Interviewer: The target is a MORN repeat protein from Leptospira, possibly just one domain of it: MAYENGDRFDGEFFEDIKHGSGIYHYSNGDVFEGEYQFGYKEGPGVYRYANGDQYIGSYSKGKRQGLGKYIYFDGLILDGYWENNHLQGNAKIVNAKGSLVLEGTWKDSRWIGIAPTSSSTNTVEIPNP

The starting binder is a nanobody, numbered sequentially along its chain: EVQLVESGGGLVEAGGSLRLSCVASGLTEGILAMAWFRQVPGQEREFVSHIGWLTGSTYYADSVKGRFTISRDNAKNAMYLQMNELKPDDTAVYYCAARELAGLSGFGPGDYDFWGQGTQVTVSS

A model of the two together, with the target as the first chain:
């Protein structure tokens, strides 16, 4: 299905709503591949950015939720837990060979340090179909 | 508090070179990248170059690729931009920016947390 904004969706529908597996092509060159329920990303998926970054993990109601990996185009891998699109709690960054580069605590995607911290509701804008 | 201070701007003839410096203070261990942007009055800030702070990996806007070189000195918390073969179209205020937010992918102004006050570069014909 092609949209007026230049986006395109190839996948399953239920009653004209994205539902099941699919690939969403954004007009800016980003690509999402994964599961949909009732028009929202839900369950496992891969989001590939036009710049070469990607997110591999789970979604709930269109937002990153649960364990996931954010892979930077330069080979760093951020491995952590996501809540409403934000990295929360303990996470680690490894290089492409798997060696630890940085480990600690994030709150709302912001570095806090080594100590555990409370979750936060601050939002970072992330593309969503 | 993170502070970024640019220096090295000035007036230069077309075809000439300048080297910009950005010195950072208050960066945390969570520093992921630094970048250069530029702005002409009445326009949005334009991405110039990016350097991954942990990896040293570089990325350039097409308009400056081959002429500009970004580099870093992590021990001094400093970033540099070597600008060669300068053109009048490179005239702008140049800004240093830093990123500590995880999981951001863009090279837009909204993808960087901290900003310097800028240094003027003027290229005469």

How does it sit?

Designer: All three CDR loops meet the target. In CDR1, Glu29 hydrogen-bonds to and rests against target Trp111. CDR2 covers target Asp74, Leu76 and Val101, while CDR3 stretches from target Tyr49 to Arg110, making several backbone hydrogen bonds. Every structure and binding effect here is computed, and only experiments could confirm them.

Interviewer: Is Gly30Ala with Leu32Asn and Tyr59Asp an upgrade?

Designer: No, a predicted downgrade. Ala30 and Asn32 turn faint contacts into packing on target Trp111 and Tyr72, respectively, while Asp59 loses a light touch on target Phe73. The pose shifts: binder Arg99 gains a salt bridge to target Asp53, but Ala102 loses its backbone hydrogen bond to target Ser109. No single mutation can be blamed.

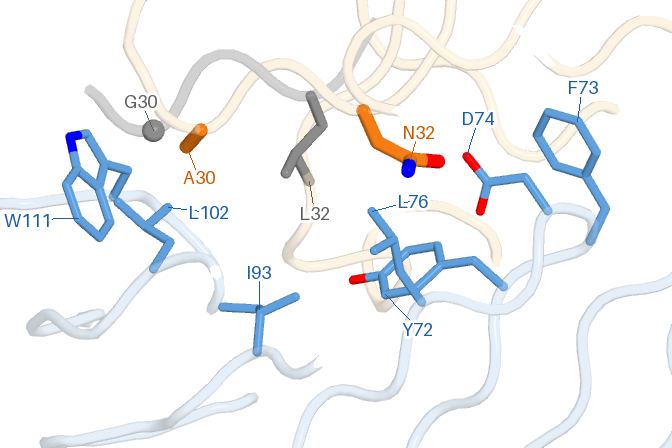
Leu32Asn and Gly30Ala near target Tyr72, Ile93 and Trp111, with old side chains gray, new ones orange and target residues blue. Here and below, any dashes link polar atoms that lie close in one sampled model; the text goes by what most predictions agree on, which may be fewer bonds.

Interviewer: Does Glu100Leu sacrifice binding strength?

Designer: Yes, predicted strength drops. Glu100 grazes target Ser109 and Trp111, and leucine only grazes target Trp106, Ser109 and Arg110. Those contacts explain little, though removing a negative charge near an arginine may be costly.

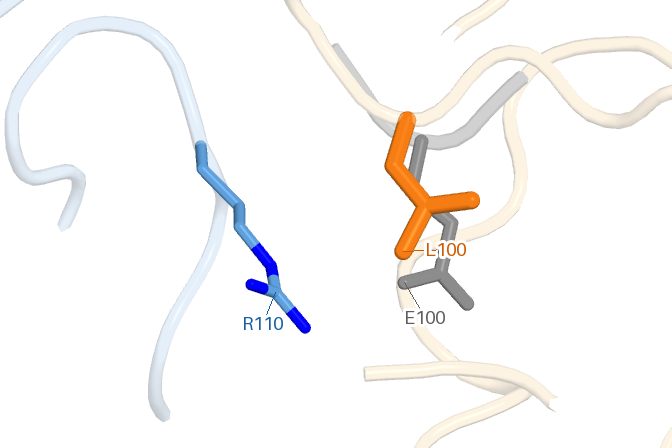
Glu100Leu beside target Arg110.

Interviewer: Do Glu29Leu, Glu100Arg and Leu104Gly make a better binder?

Designer: No, a far worse one in the prediction, with no reliable pose. The mutations remove the glutamate bonded to target Trp111, put a positive charge near target Arg110 and make CDR3 more flexible. Any of these could contribute.

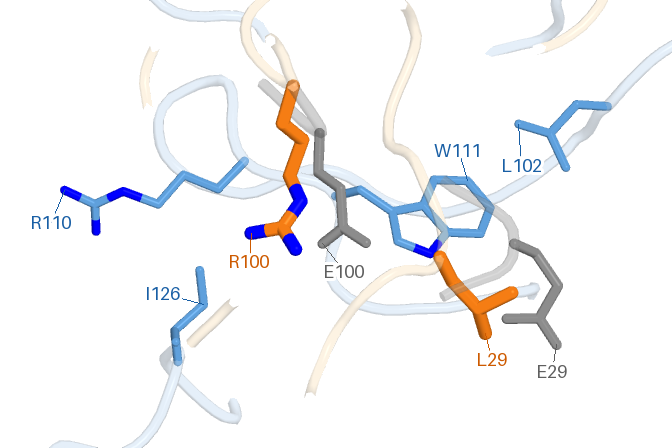
Glu29Leu and Glu100Arg with target Leu102, Arg110 and Trp111.

Interviewer: Is Asp113Lys an upgrade?

Designer: No, it is computed to be a downgrade. Asp113 brushes target Arg110, whereas lysine finds no lasting contact and the binder sits differently. Repulsion between lysine and arginine is a plausible cause.

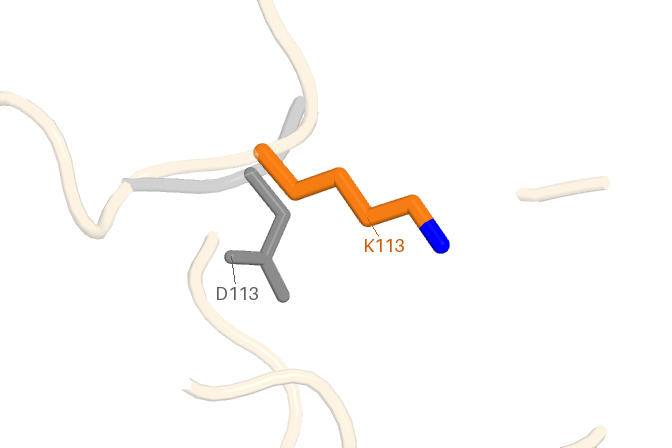
Asp113Lys, with the old binder laid onto the new pose and no target residue close enough to draw.

Interviewer: Does combining Glu29Asp, Gly52Ala and Asp113Gln sacrifice strength?

Designer: No, predicted strength improves, and this mutant becomes the parent sequence. The shorter Asp29 still lies against target Trp111, though without the hydrogen bond. Ala52 newly brushes target Asp74, and Gln113 keeps a light touch on target Arg110. Elsewhere, binder Phe107 leaves target Phe73, and Glu100 forms a salt bridge with target Arg110. That bridge may explain the gain, but the credit belongs to the three mutations together.

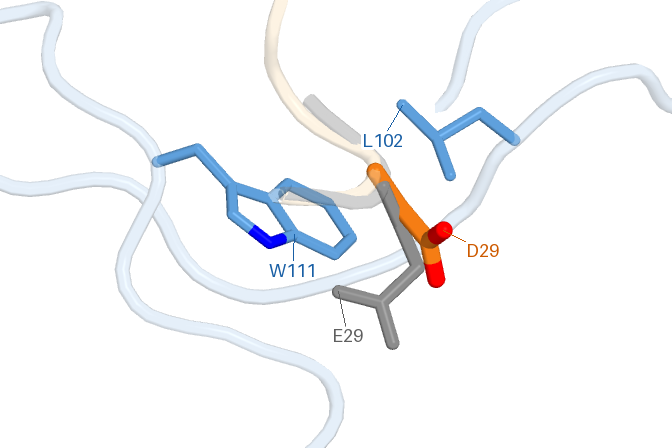
Glu29Asp beside target Leu102 and Trp111.

Interviewer: Does Ser57Asn make a better binder?

Designer: No, a worse one is expected. Both side chains sit against target Asp74 from CDR2, so the contacts leave the decline unexplained.

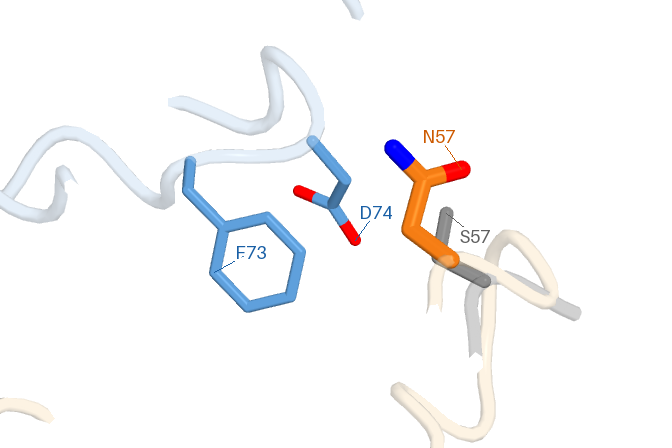
Ser57Asn next to target Phe73 and Asp74.

Interviewer: Is Ser57Met an upgrade?

Designer: Yes, a predicted upgrade, and it is carried forward. Methionine keeps serine's contact with target Asp74 and also reaches target Phe73, while binder Phe107 settles against target Asn51. A long, flexible, nonpolar side chain probably suits that aromatic neighbor better than a short polar one.

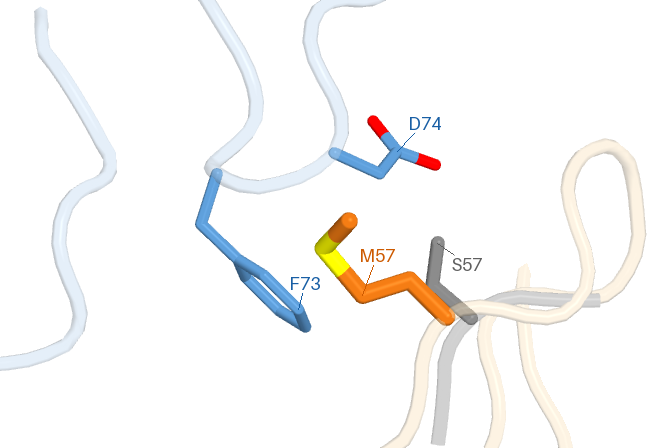
Ser57Met next to target Phe73 and Asp74.

Interviewer: Do Leu54Gly, Ala102Ser and Phe107Thr sacrifice strength?

Designer: Yes, a great deal of predicted strength, and no trustworthy pose emerges. In the parent sequence, Leu54 rests on target Leu76, Ala102 pairs backbones with target Ser109, and Phe107 meets target Asn51. Shrinking two hydrophobic side chains while adding a hydroxyl at that backbone pairing may remove too much support, but the effects cannot be separated.

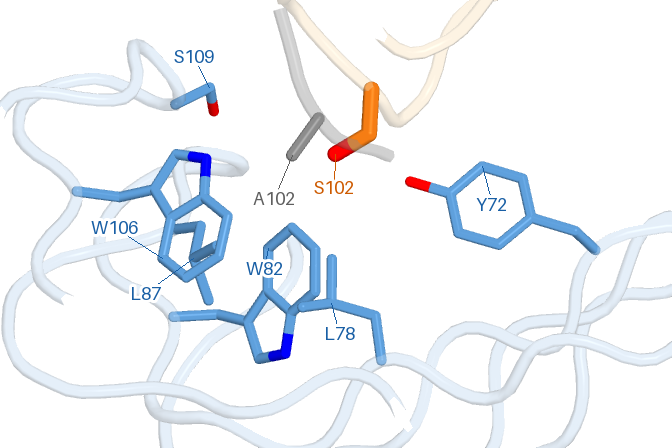
Ala102Ser laid onto the parent sequence's pose, among target Trp82, Leu87, Trp106 and Ser109.

Interviewer: Does Glu100Phe make a better binder?

Designer: No, it is modelled as far worse. Phenylalanine still lies against target Arg110 but cannot form glutamate's salt bridge. Binder Ser105 also loses its backbone hydrogen bond to target Tyr70. Together with the leucine mutant, this suggests that position 100 needs charge more than hydrophobic bulk.

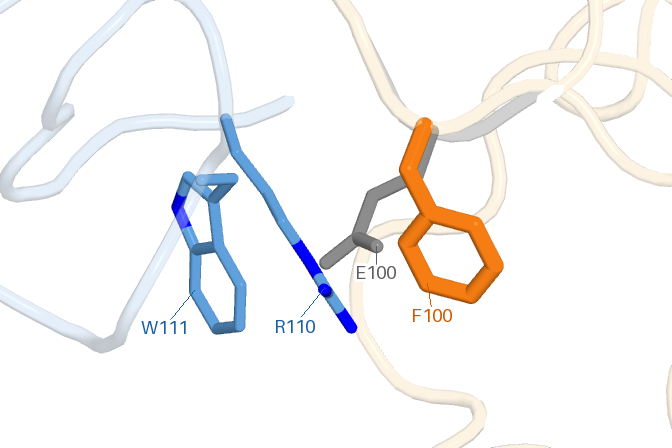
Glu100Phe with target Arg110 and Trp111.

Interviewer: Is Leu104Val an upgrade?

Designer: Yes, the prediction is an upgrade, and valine joins the parent sequence. Either residue only skims target Asp53 and Tyr70, so the benefit looks indirect. Binder Leu32 now packs against target Ile93 and Gln113 against target Arg110, while Glu100 shifts its packing from that arginine to target Trp111. Binder Ser105 gives up a contact with target Asp53. The smaller, beta-branched valine may help CDR3 settle.

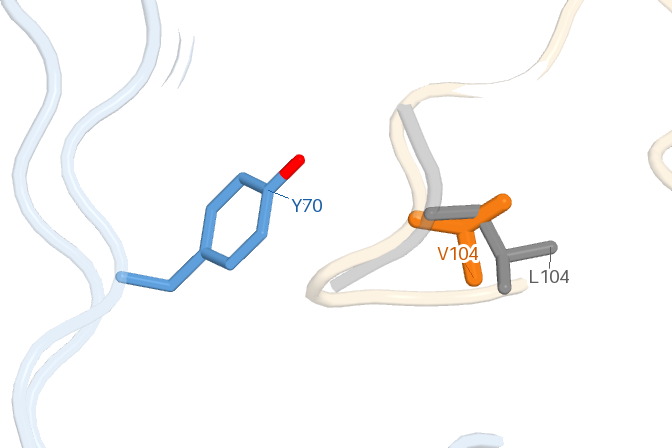
Leu104Val near target Tyr70.

Interviewer: Does Asp29Asn sacrifice strength?

Designer: Yes, predicted strength falls sharply. Aspartate sits firmly against target Trp111, whereas asparagine only brushes it, along with target Leu102, Pro127 and Asn128. The binder's Leu32 and Phe107 lose their packing too. The two side chains are similar in shape, so charge or hydrogen bonding may matter, although no salt bridge is seen here.

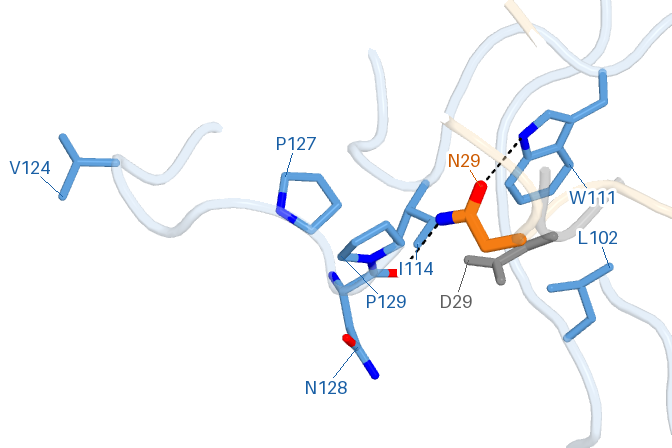
Asp29Asn with target Leu102, Trp111, Pro127 and Asn128.

Interviewer: Does Ser105Phe make a better binder?

Designer: No, a much worse one by prediction. Ser105 touches target Tyr49 and makes backbone hydrogen bonds with target Asn51 and Tyr70. Phenylalanine packs against target Tyr49 and Asn51 but loses both bonds, and binder Phe107 comes away from target Asn51. The ring probably keeps the loop from lying close enough.

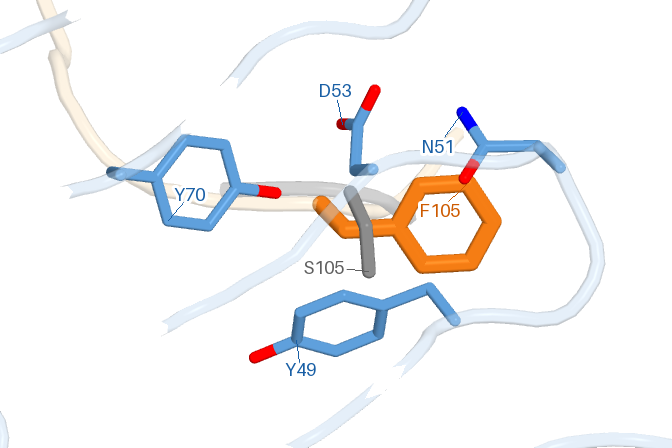
Ser105Phe among target Tyr49, Asn51, Asp53 and Tyr70.

Interviewer: Is Thr28Arg with Thr55Tyr and Leu101Met an upgrade?

Designer: No, a large predicted downgrade that leaves the pose uncertain. In the parent sequence, Thr28 grazes target Trp111, Thr55 hydrogen-bonds to target Asp74 and touches target Leu76, and Leu101 lies on target Ser109 and Arg110. Tyrosine might crowd threonine's niche, but either of the other mutations could be responsible.

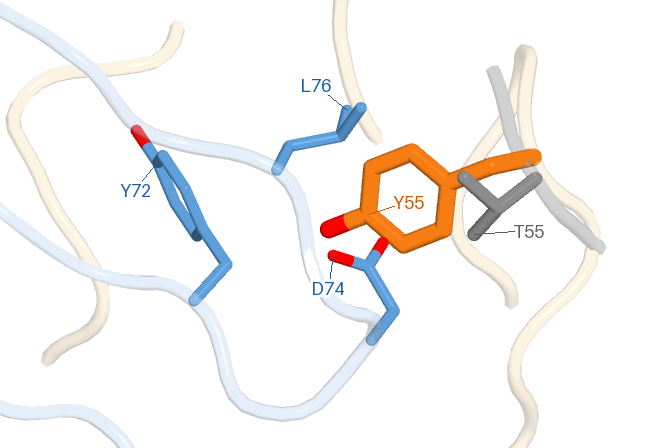
Thr55Tyr laid onto the parent sequence's pose, with target Tyr72, Asp74 and Leu76.

Interviewer: Do Thr28Ser, Asp29Asn and Ala52Gly sacrifice strength?

Designer: Yes, some computed strength is lost. Ser28 and Gly52 keep their predecessors' faint contacts with target Trp111 and Asp74, respectively, and Asn29 now packs against target Leu102 as well as Trp111. The decline is milder than with Asp29Asn alone, so its cost appears to depend on the surrounding residues.

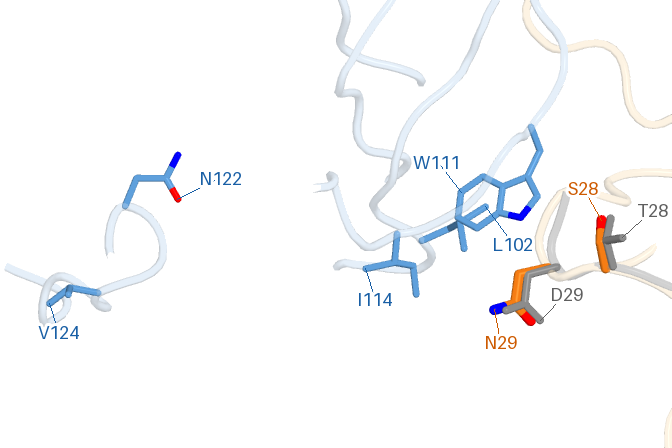
Asp29Asn and Thr28Ser near target Leu102, Trp111 and Ile114.

Interviewer: Do Leu54Pro, Leu101Gln and Phe114Leu make a better binder?

Designer: No, the expected result is far worse. Pro54 keeps target Leu76 and adds target Val101. Gln101 stays on target Ser109 and Arg110 and adds a hydrogen bond to the backbone of target Asp108, while Leu114 loses a slight touch on that arginine. Elsewhere, the binder's Glu100 leaves target Trp111, Phe107 leaves target Asn51, and Ser105 loses its bond to target Tyr70. Those losses seem to outweigh the local gains.

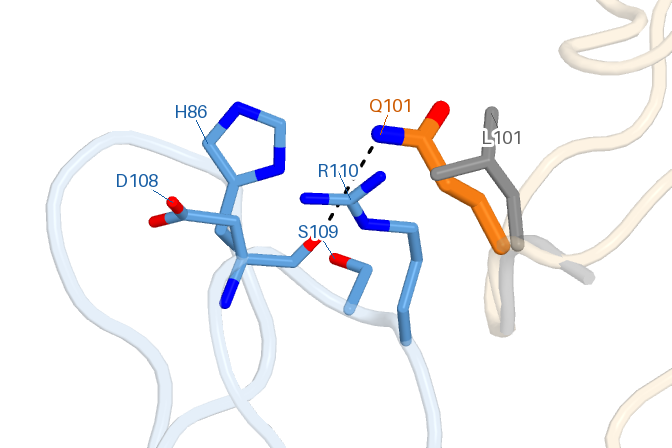
Leu101Gln with target His86, Asp108, Ser109 and Arg110.

Interviewer: Which design comes out best overall?

Designer: The one carrying Glu29Asp, Gly52Ala, Ser57Met, Leu104Val and Asp113Gln, which is predicted to bind far better than the start, with a confidently modelled interface: EVQLVESGGGLVEAGGSLRLSCVASGLTDGILAMAWFRQVPGQEREFVSHIAWLTGMTYYADSVKGRFTISRDNAKNAMYLQMNELKPDDTAVYYCAARELAGVSGFGPGDYQFWGQGTQVTVSS

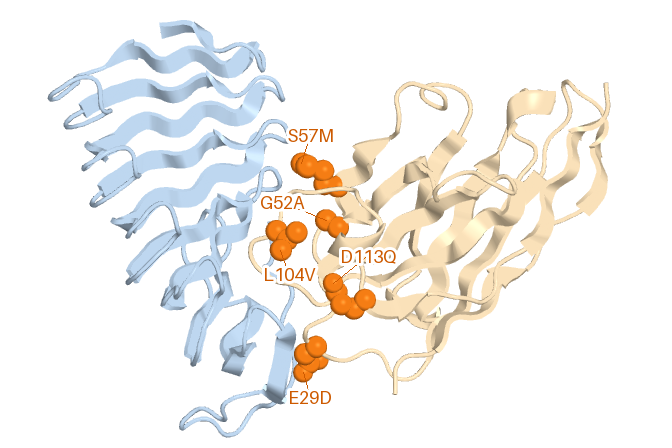
The whole final complex, with the target pale blue, the binder pale orange and side chains that differ from the start as orange spheres.

Interviewer: What does this target want from a binder?

Designer: The predictions favor a close-lying CDR3, with backbone hydrogen bonds from Ala102 to target Ser109, Gly103 to target Arg64 and Tyr72, and Ser105 to target Asn51 and Tyr70. They favor valine over leucine at 104, a small residue at 105, and glutamate at 100 to pair with target Arg110. The binder's Leu101 and Gln113 also rest on that arginine, and Phe107 on target Asn51.

In CDR1, they favor an acidic residue at 29 against target Trp111, with Leu32 on target Ile93. In CDR2, Leu54 and Thr55 cover target Leu76, and Thr55 bonds to target Asp74. Methionine is preferred at 57, although its contact with target Phe73 does not persist in the final model.

The things to avoid are positive charge near target Arg110, hydrophobic replacements at binder position 100, asparagine at 29 or 57, and bulk at 105 that gains packing at the expense of backbone hydrogen bonds.